# Reading a minibinder interface on a CULT domain

The target is a CULT domain-containing protein from a Leptospiraceae bacterium. Its binding site combines hydrophobic side chains on β-strands with loops rich in proline, histidine and glutamate.

Target sequence: MRLIPLAEQKPGSEYPDAVRELLRSRNTKLRDAEETRELHQKERSEYAPWLVCARCAEPITMPENACSVDGRHRHICTNPQGITFEIGCFTQAPGVQTVGPEIIEHTWFAHYAWRIALCSRCHTHLGWCYTQERSADTDTLTKFAGLILNRLRAGNMPGSFS

Starting minibinder, 75 residues: NDEEEYEKRMKERAKDEKYRKKLKKTFNELLELIKEAKEKGNFEIYDALKENLEDLRFYKEKFDGFVAEYLREKR

Predicted structure:
Amino acid sequence: MRLIPLAEQKPGSEYPDAVRELLRSRNTKLRDAEETRELHQKERSEYAPWLVCARCAEPITMPENACSVDGRHRHICTNPQGITFEIGCFTQAPGVQTVGPEIIEHTWFAHYAWRIALCSRCHTHLGWCYTQERSADTDTLTKFAGLILNRLRAGNMPGSFS
Amino acid sequence: NDEEEYEKRMKERAKDEKYRKKLKKTFNELLELIKEAKEKGNFEIYDALKENLEDLRFYKEKFDGFVAEYLREKR
């Protein structure tokens, strides 16, 4: 088994620090909930094609669901068979379905069990859904999806329904 | 060193009877799901399950070796 060295995962600041800084900047300029709500809607409209299954165009997640785990959004991970994946972390991925049990063996994220995640429509293997072990530290995300980025592509709503 | 820590954790788990039973149950559950997917003709699901089972199989083969070593030394 090969693990990606931590040094190759620099820097994870893209999401934790960038998201915090964006929110701080907007908070200092926005005074009420309506302005905040309108800005969020505009930002989603400008940035938010869906990430869809590259095979069948099923909507999988949105870019605003991207998150950092272990300080990075993107992780280069190699499985025991020597196959390397580039995985993006997302707080939710409504277009996947999980199969099988929660498994801790060969997890790339300490204290998280993985379950196989498939495209809900065509069943292409899109990655893994991670759930924090119950005895683990509670200061981290309870769950997230690790999606294989080259099995996704940008897609427009509602063209994903053709 | 990540490989040394990985093997150390696996050897520690090999001594834990509850963990050994859980891993066996997990592996058998995957085998049952693979059989079901094949019987139902769900070949995309079958392929995904087989691919992920092979990852776990690499772990389990090494793990079983440490279990055998542990049980031999215990006697």

Binder helix 2 follows the target loop running from P101 to H106. Helix 3 crosses target W114, I116 and H125, reaching R55 at one end and P80 and Q81 toward the other. All the structures are computer models, and every effect on binding is calculated from them rather than measured. Each round tests one or more replacements against the baseline, the best design so far.

## Round 1: T26N

What happens when asparagine replaces threonine in binder helix 2?

Result: T26N ranks better and enters the baseline. Threonine lies against target I103, whereas asparagine meets P101 and hydrogen-bonds to the backbone of E102. Its amide reaches farther than the threonine hydroxyl, which probably suits the exposed backbone of this loop.

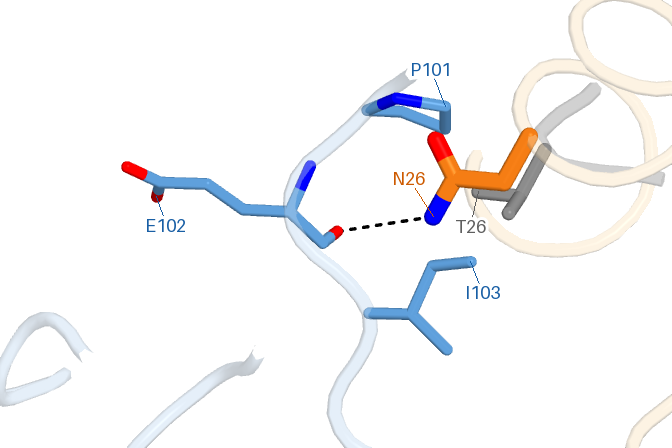
T26N beside target P101, E102 and I103, with the old side chain gray, the new one orange and target residues blue. The close-ups each come from a single predicted structure, whose polar contacts are dashed; the text follows the consensus of the predictions, so the two can differ.

## Round 2: Y6I + K22R

How does isoleucine in helix 1 fare alongside arginine in helix 2?

Result: Predicted affinity increases, and both replacements are kept. Binder position 6 gives up its contact with target H106. At position 22, lysine only grazes target E102, but arginine hydrogen-bonds to that residue's backbone and forms a salt bridge with E133. Binder Y19 also gains contact with target I104. Arginine's ability to engage several partners is a plausible explanation, although the two replacements are not tested separately.

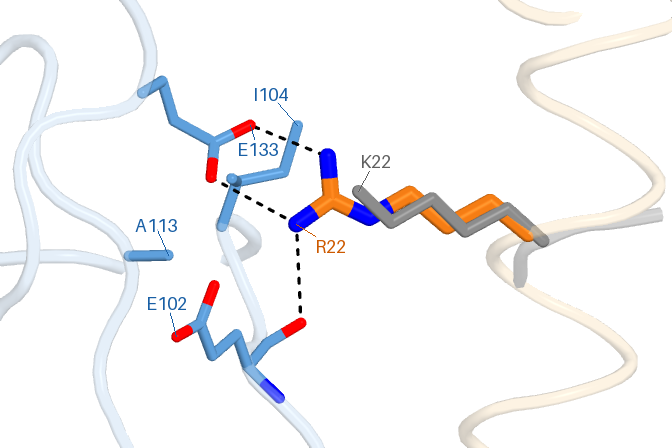
K22R with target E102, I104, A113 and E133.

## Round 3: R22D

What does reversing the charge at position 22 do?

Result: R22D is disfavored by the calculation, so arginine stays. Aspartate keeps neither the bond to the target E102 backbone nor the salt bridge with E133, and binder N26 loses its own backbone bond. A short, negative side chain cannot supply arginine's hydrogen-bond donors and is probably repelled by this acidic patch.

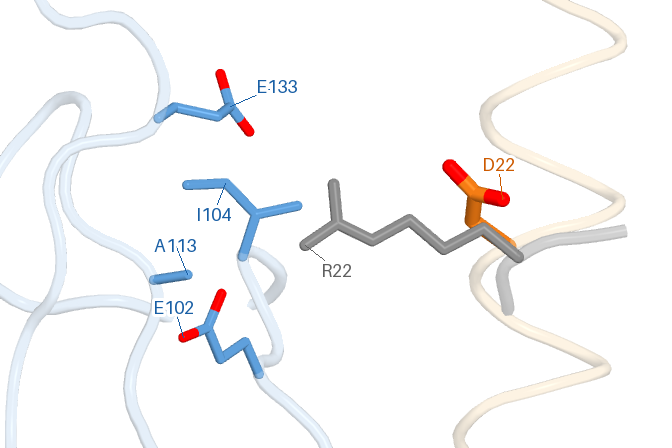
R22D with target E102, I104, A113 and E133.

## Round 4: A48L

How does the interface respond when an alanine in helix 3 becomes leucine?

Result: A48L ranks far worse and is dropped. Alanine sits against target H125. The leucine variant cannot be placed reliably on the target, so its contacts are unknown. One reasonable inference is that the helix lies too close to the target here to accommodate a larger side chain.

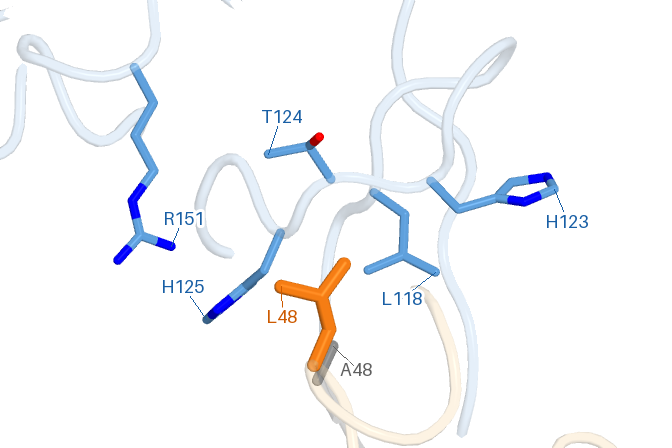
A48L laid onto the earlier design's pose, near target L118, H123, T124 and H125.

## Round 5: L49F + E54D + D55T

What follows from placing phenylalanine, aspartate and threonine together in helix 3?

Result: Predicted affinity is lower, and the baseline stands. Binder F49 makes fuller contact with target V99 and I116 than leucine does, while position 54 remains at the fringe of target Q81. Binder T55 keeps the hydrogen bond to Q81 but trades target N79 for H106, and the backbone of binder E51 loses its bond to Q81. The β-branched threonine may sit awkwardly in the helix, but its effect is not isolated.

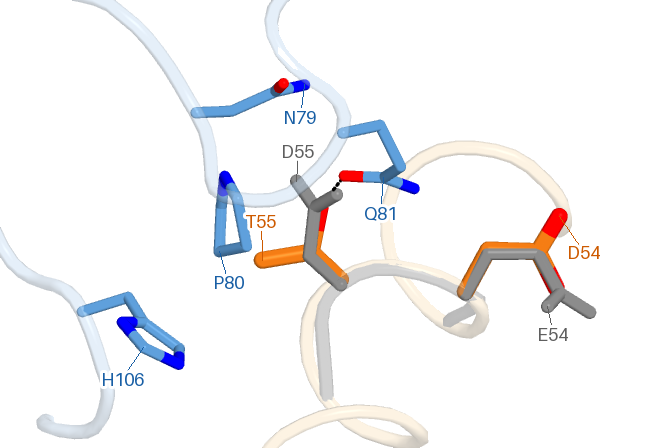
D55T and E54D with target N79, P80, Q81 and H106.

## Round 6: R13M + L49F + L56Q

Suppose the same phenylalanine comes with methionine at 13 and glutamine at 56: what then?

Result: The combination is predicted to be strongly deleterious and is discarded. The binder shifts, bringing M13 against target I104 and F49 against target L118 and H123. Position 56 moves from target I103 and E105 to P101, I103 and I116, and binder R22 loses its bond to the target backbone. Placing a polar amide among nonpolar groups may be costly, though any of the three replacements could contribute.

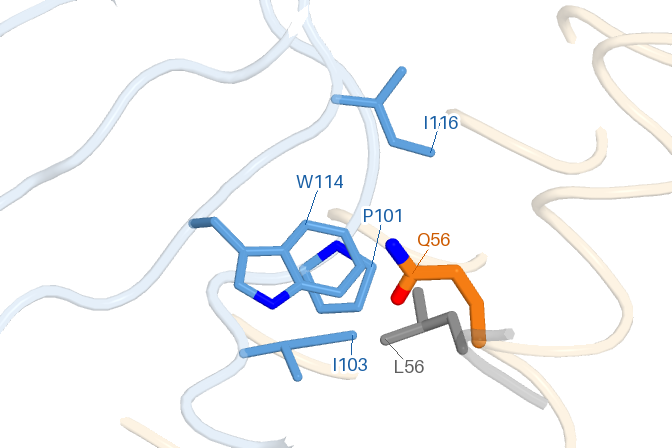
L56Q with target P101, I103, W114 and I116, the old binder laid onto the new pose.

## Round 7: D16S + L23F + E51F

What comes of a serine in a binder loop and a phenylalanine in each of helices 2 and 3?

Result: The calculation favors this set, and all three join the baseline. Binder E51 contributes only a backbone hydrogen bond to target Q81; F51 keeps it and settles its ring against target I83, F85 and H125. Binder F23 meets target E105 as leucine does, and position 16 has no lasting contact either way. Binder R13 also gains a bond to the target I104 backbone. Covering the hydrophobic patch is an attractive explanation, but the credit belongs to the set.

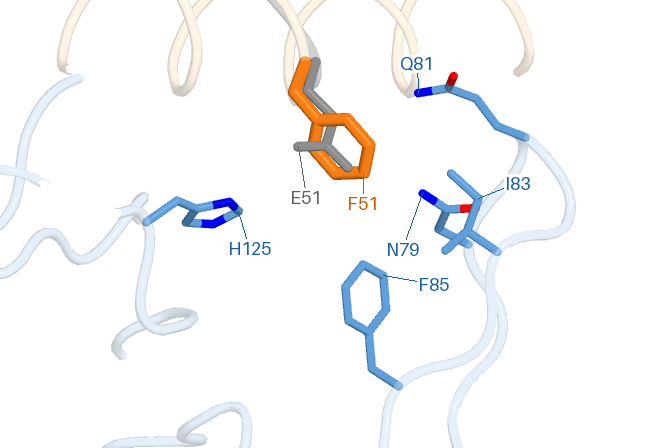
E51F with target N79, Q81, I83, F85 and H125.

## Round 8: Y19W

Does it matter which aromatic residue occupies position 19?

Result: Predicted affinity decreases sharply, so tyrosine remains. Tyrosine rests on target I104, while tryptophan only brushes E102 in a shifted pose. Binder R13 and R22 both lose their hydrogen bonds to the target loop's backbone. The larger ring apparently does not fit the arrangement that supports these bonds.

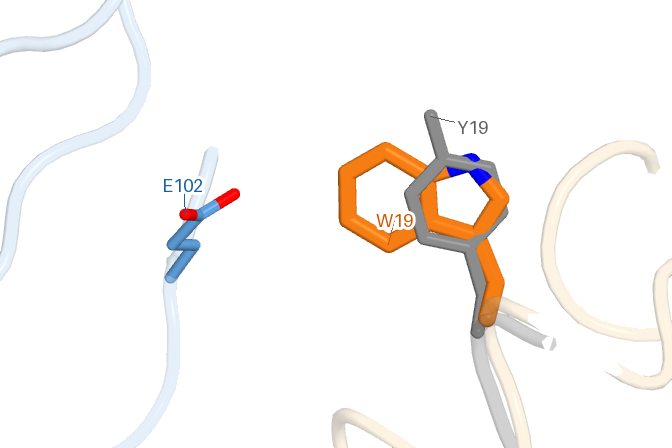
Y19W with target E102, the old binder laid onto the new pose.

## Round 9: D55G

What if position 55 has no side chain at all?

Result: D55G is predicted to be neutral and is not adopted. Aspartate hydrogen-bonds to target N79 and Q81 and lies against P80; glycine hardly reaches this loop. The backbone bond from binder F51 to target Q81 disappears too. The contacts alone do not explain the tie, although exposed hydrogen bonds often add little because water offers alternative partners.

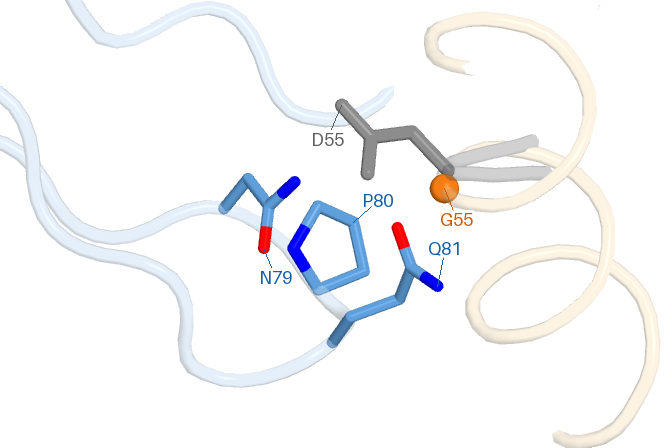
D55G with target N79, P80 and Q81.

## Round 10: E44N + D55G

How does that glycine fare when paired with asparagine at 44?

Result: The pair ranks far worse, leaving the baseline unchanged. Binder E44 forms a salt bridge with target R55. Asparagine substitutes hydrogen bonds to R55 and the C122 backbone, but the binder shifts, and its Y19 leaves target I104. Since D55G alone is neutral, E44N is implicated, at least in this combination. The charge pair probably anchors this end of helix 3.

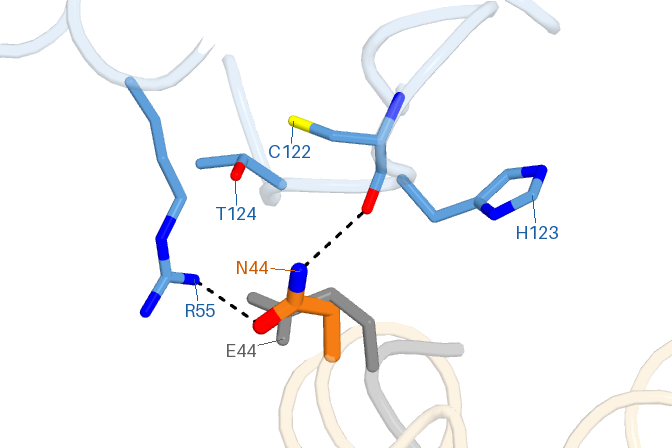
E44N with target R55, C122, H123 and T124.

## Round 11: R9K + N52H

What is the effect of lysine at 9 with histidine at 52?

Result: Predicted affinity is about the same, and neither is carried forward. Like asparagine, binder H52 touches target W114 and I116 and hydrogen-bonds to W128, and its ring adds packing against H125 and W128. Binder position 9 loses a marginal contact with target A110, and binder R13 loses its backbone bond to target I104. Gains and losses may cancel.

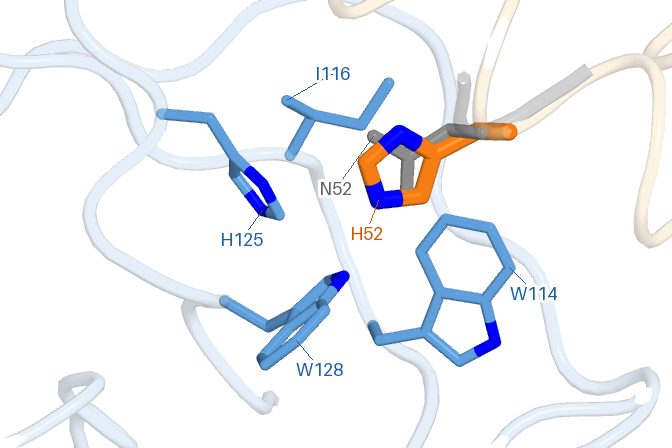
N52H with target W114, I116, H125 and W128.

## Round 12: R22L + A48Q

Where do leucine at 22 and glutamine at 48 leave the design?

Result: It ranks worse, and both are set aside. Leucine loses arginine's contacts with target E102, I104 and E133. Glutamine replaces alanine's packing against target H125 with a hydrogen bond to its backbone, but in a different binding pose. Either lost charge pairing or crowding at 48 could be responsible.

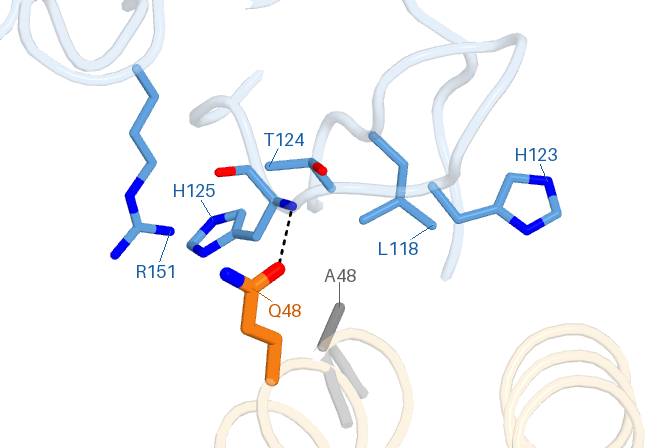
A48Q with target L118, H123, T124 and H125.

## Round 13: L49F + D55P

What happens when phenylalanine at 49 is accompanied by proline at 55?

Result: The ranking is essentially unchanged, and so is the baseline. Binder F49 again firms up contact with target V99 and I116. Proline lies against target P80 and Q81 without aspartate's hydrogen bonds, further evidence that these are dispensable. Proline usually strains a helix, but no net penalty appears in this pair.

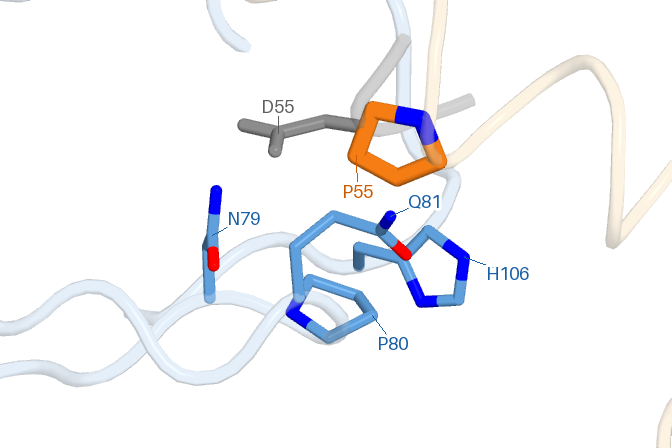
D55P with target N79, P80, Q81 and H106.

## Round 14: F23L + E29M

How does helix 2 respond to leucine restored at 23 and methionine at 29?

Result: The pair is predicted to be deleterious and is not kept. Binder L23 lacks phenylalanine's contact with target E105, while M29 touches target P101 just as glutamate does. Binder R13 loses its bond to target I104, and binder L30 separates from target I103. The ring at 23 may help seat the helix, but a cost from methionine cannot be excluded.

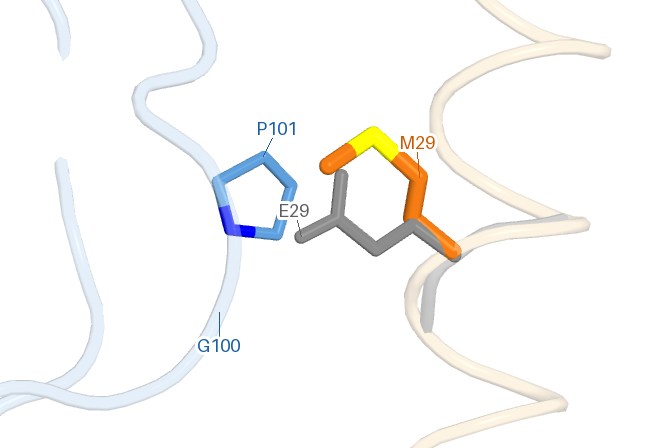
E29M with target G100 and P101.

## Round 15: N28E + E54D + D55G

What do glutamate at 28 and aspartate at 54 do alongside glycine at 55?

Result: The calculation shows no clear preference, so the baseline holds. Position 28 stays out of the interface. Shortening binder residues 54 and 55 loosens contact with target N79, P80 and Q81, while binder L49 gains contact with target V99. Once more, polar contacts to this loop seem to matter little.

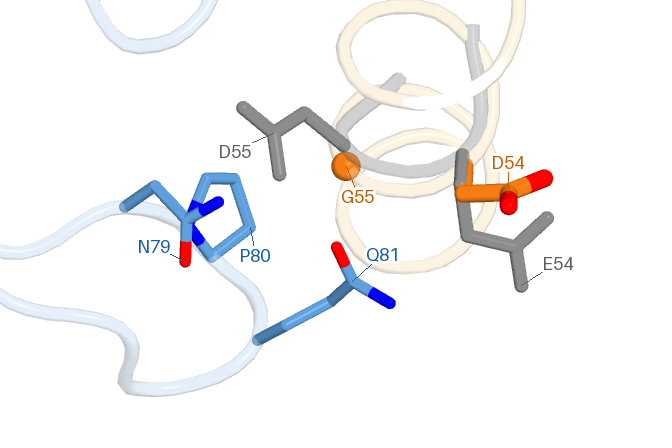
D55G and E54D with target N79, P80 and Q81.

## Round 16: R22Q + Y59L

What should we expect from glutamine at 22 together with leucine at 59?

Result: Predicted affinity is much lower, and neither is retained. Glutamine holds none of arginine's target contacts. Binder Y59 spans target E105 and H106, whereas leucine reaches only E105. Binder R13, Y19 and N26 also lose interactions with the same loop. This suggests that the contacts support one another, though the share due to each replacement is unknown.

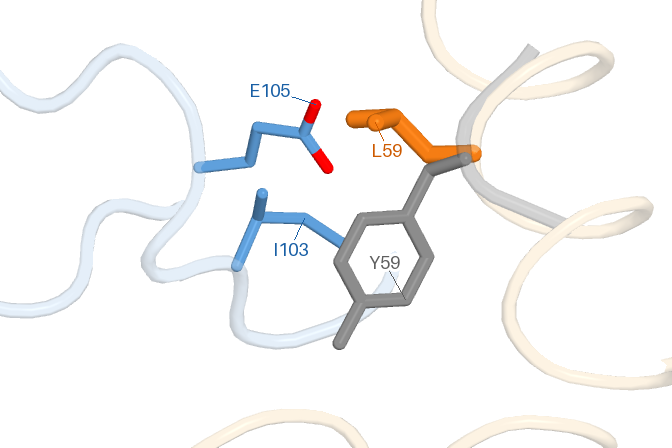
Y59L with target I103 and E105, the old binder laid onto the new pose.

## Round 17: I6V + L30R

How do valine at 6 and arginine at 30 compare with the baseline?

Result: They are strongly disfavored by the calculation and are left out. In the baseline, binder I6 touches target H106, and binder L30 covers target P101 and I103. The variant yields no trustworthy arrangement of the complex. A charge on that nonpolar patch seems more disruptive than trimming isoleucine, but this is an inference from chemistry alone.

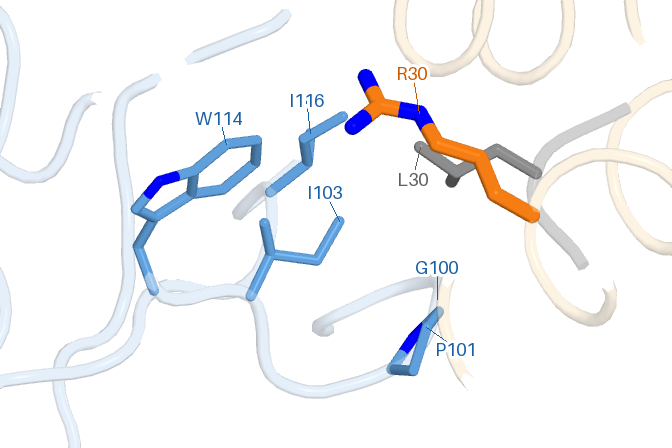
L30R with target G100, P101, I103, W114 and I116.

## The resulting design

The overall best is the round 7 design, carrying Y6I + D16S + K22R + L23F + T26N + E51F. It ranks far better than the start, and its interface is predicted with confidence.

Final sequence: NDEEEIEKRMKERAKSEKYRKRFKKNFNELLELIKEAKEKGNFEIYDALKFNLEDLRFYKEKFDGFVAEYLREKR

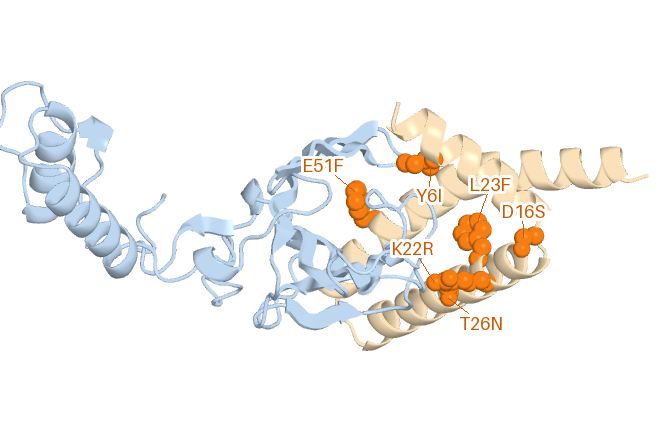
The whole final complex, with the target pale blue, the binder pale orange and side chains that differ from the start as orange spheres.

## What this target wants from a binder

Along the target loop from P101 to H106, the predictions favor hydrogen-bond donors that reach the backbone: asparagine at binder position 26 and arginine at 22, which also pairs with target E133. Around them, the favored design has arginine at 13, tyrosine at 19 and 59, phenylalanine at 23 and leucine at 30.

On binder helix 3, they favor glutamate at 44 facing target R55, a small residue at 48 against H125, an aromatic ring at 51 over I83 and F85, and a nonpolar side chain at 56. Position 52 reaches target W128 with either asparagine or histidine. Binder positions 54 and 55 are more permissive, although the set containing threonine at 55 ranks worse.

The clearest things to avoid, each tested alone, are negative charge at 22, leucine's bulk at 48 and tryptophan at 19. With less certainty, because the evidence comes from grouped replacements, the predictions also discourage removing the charge at 22 or 44, losing the rings at 23 or 59, and putting polar or charged groups at 30 or 56.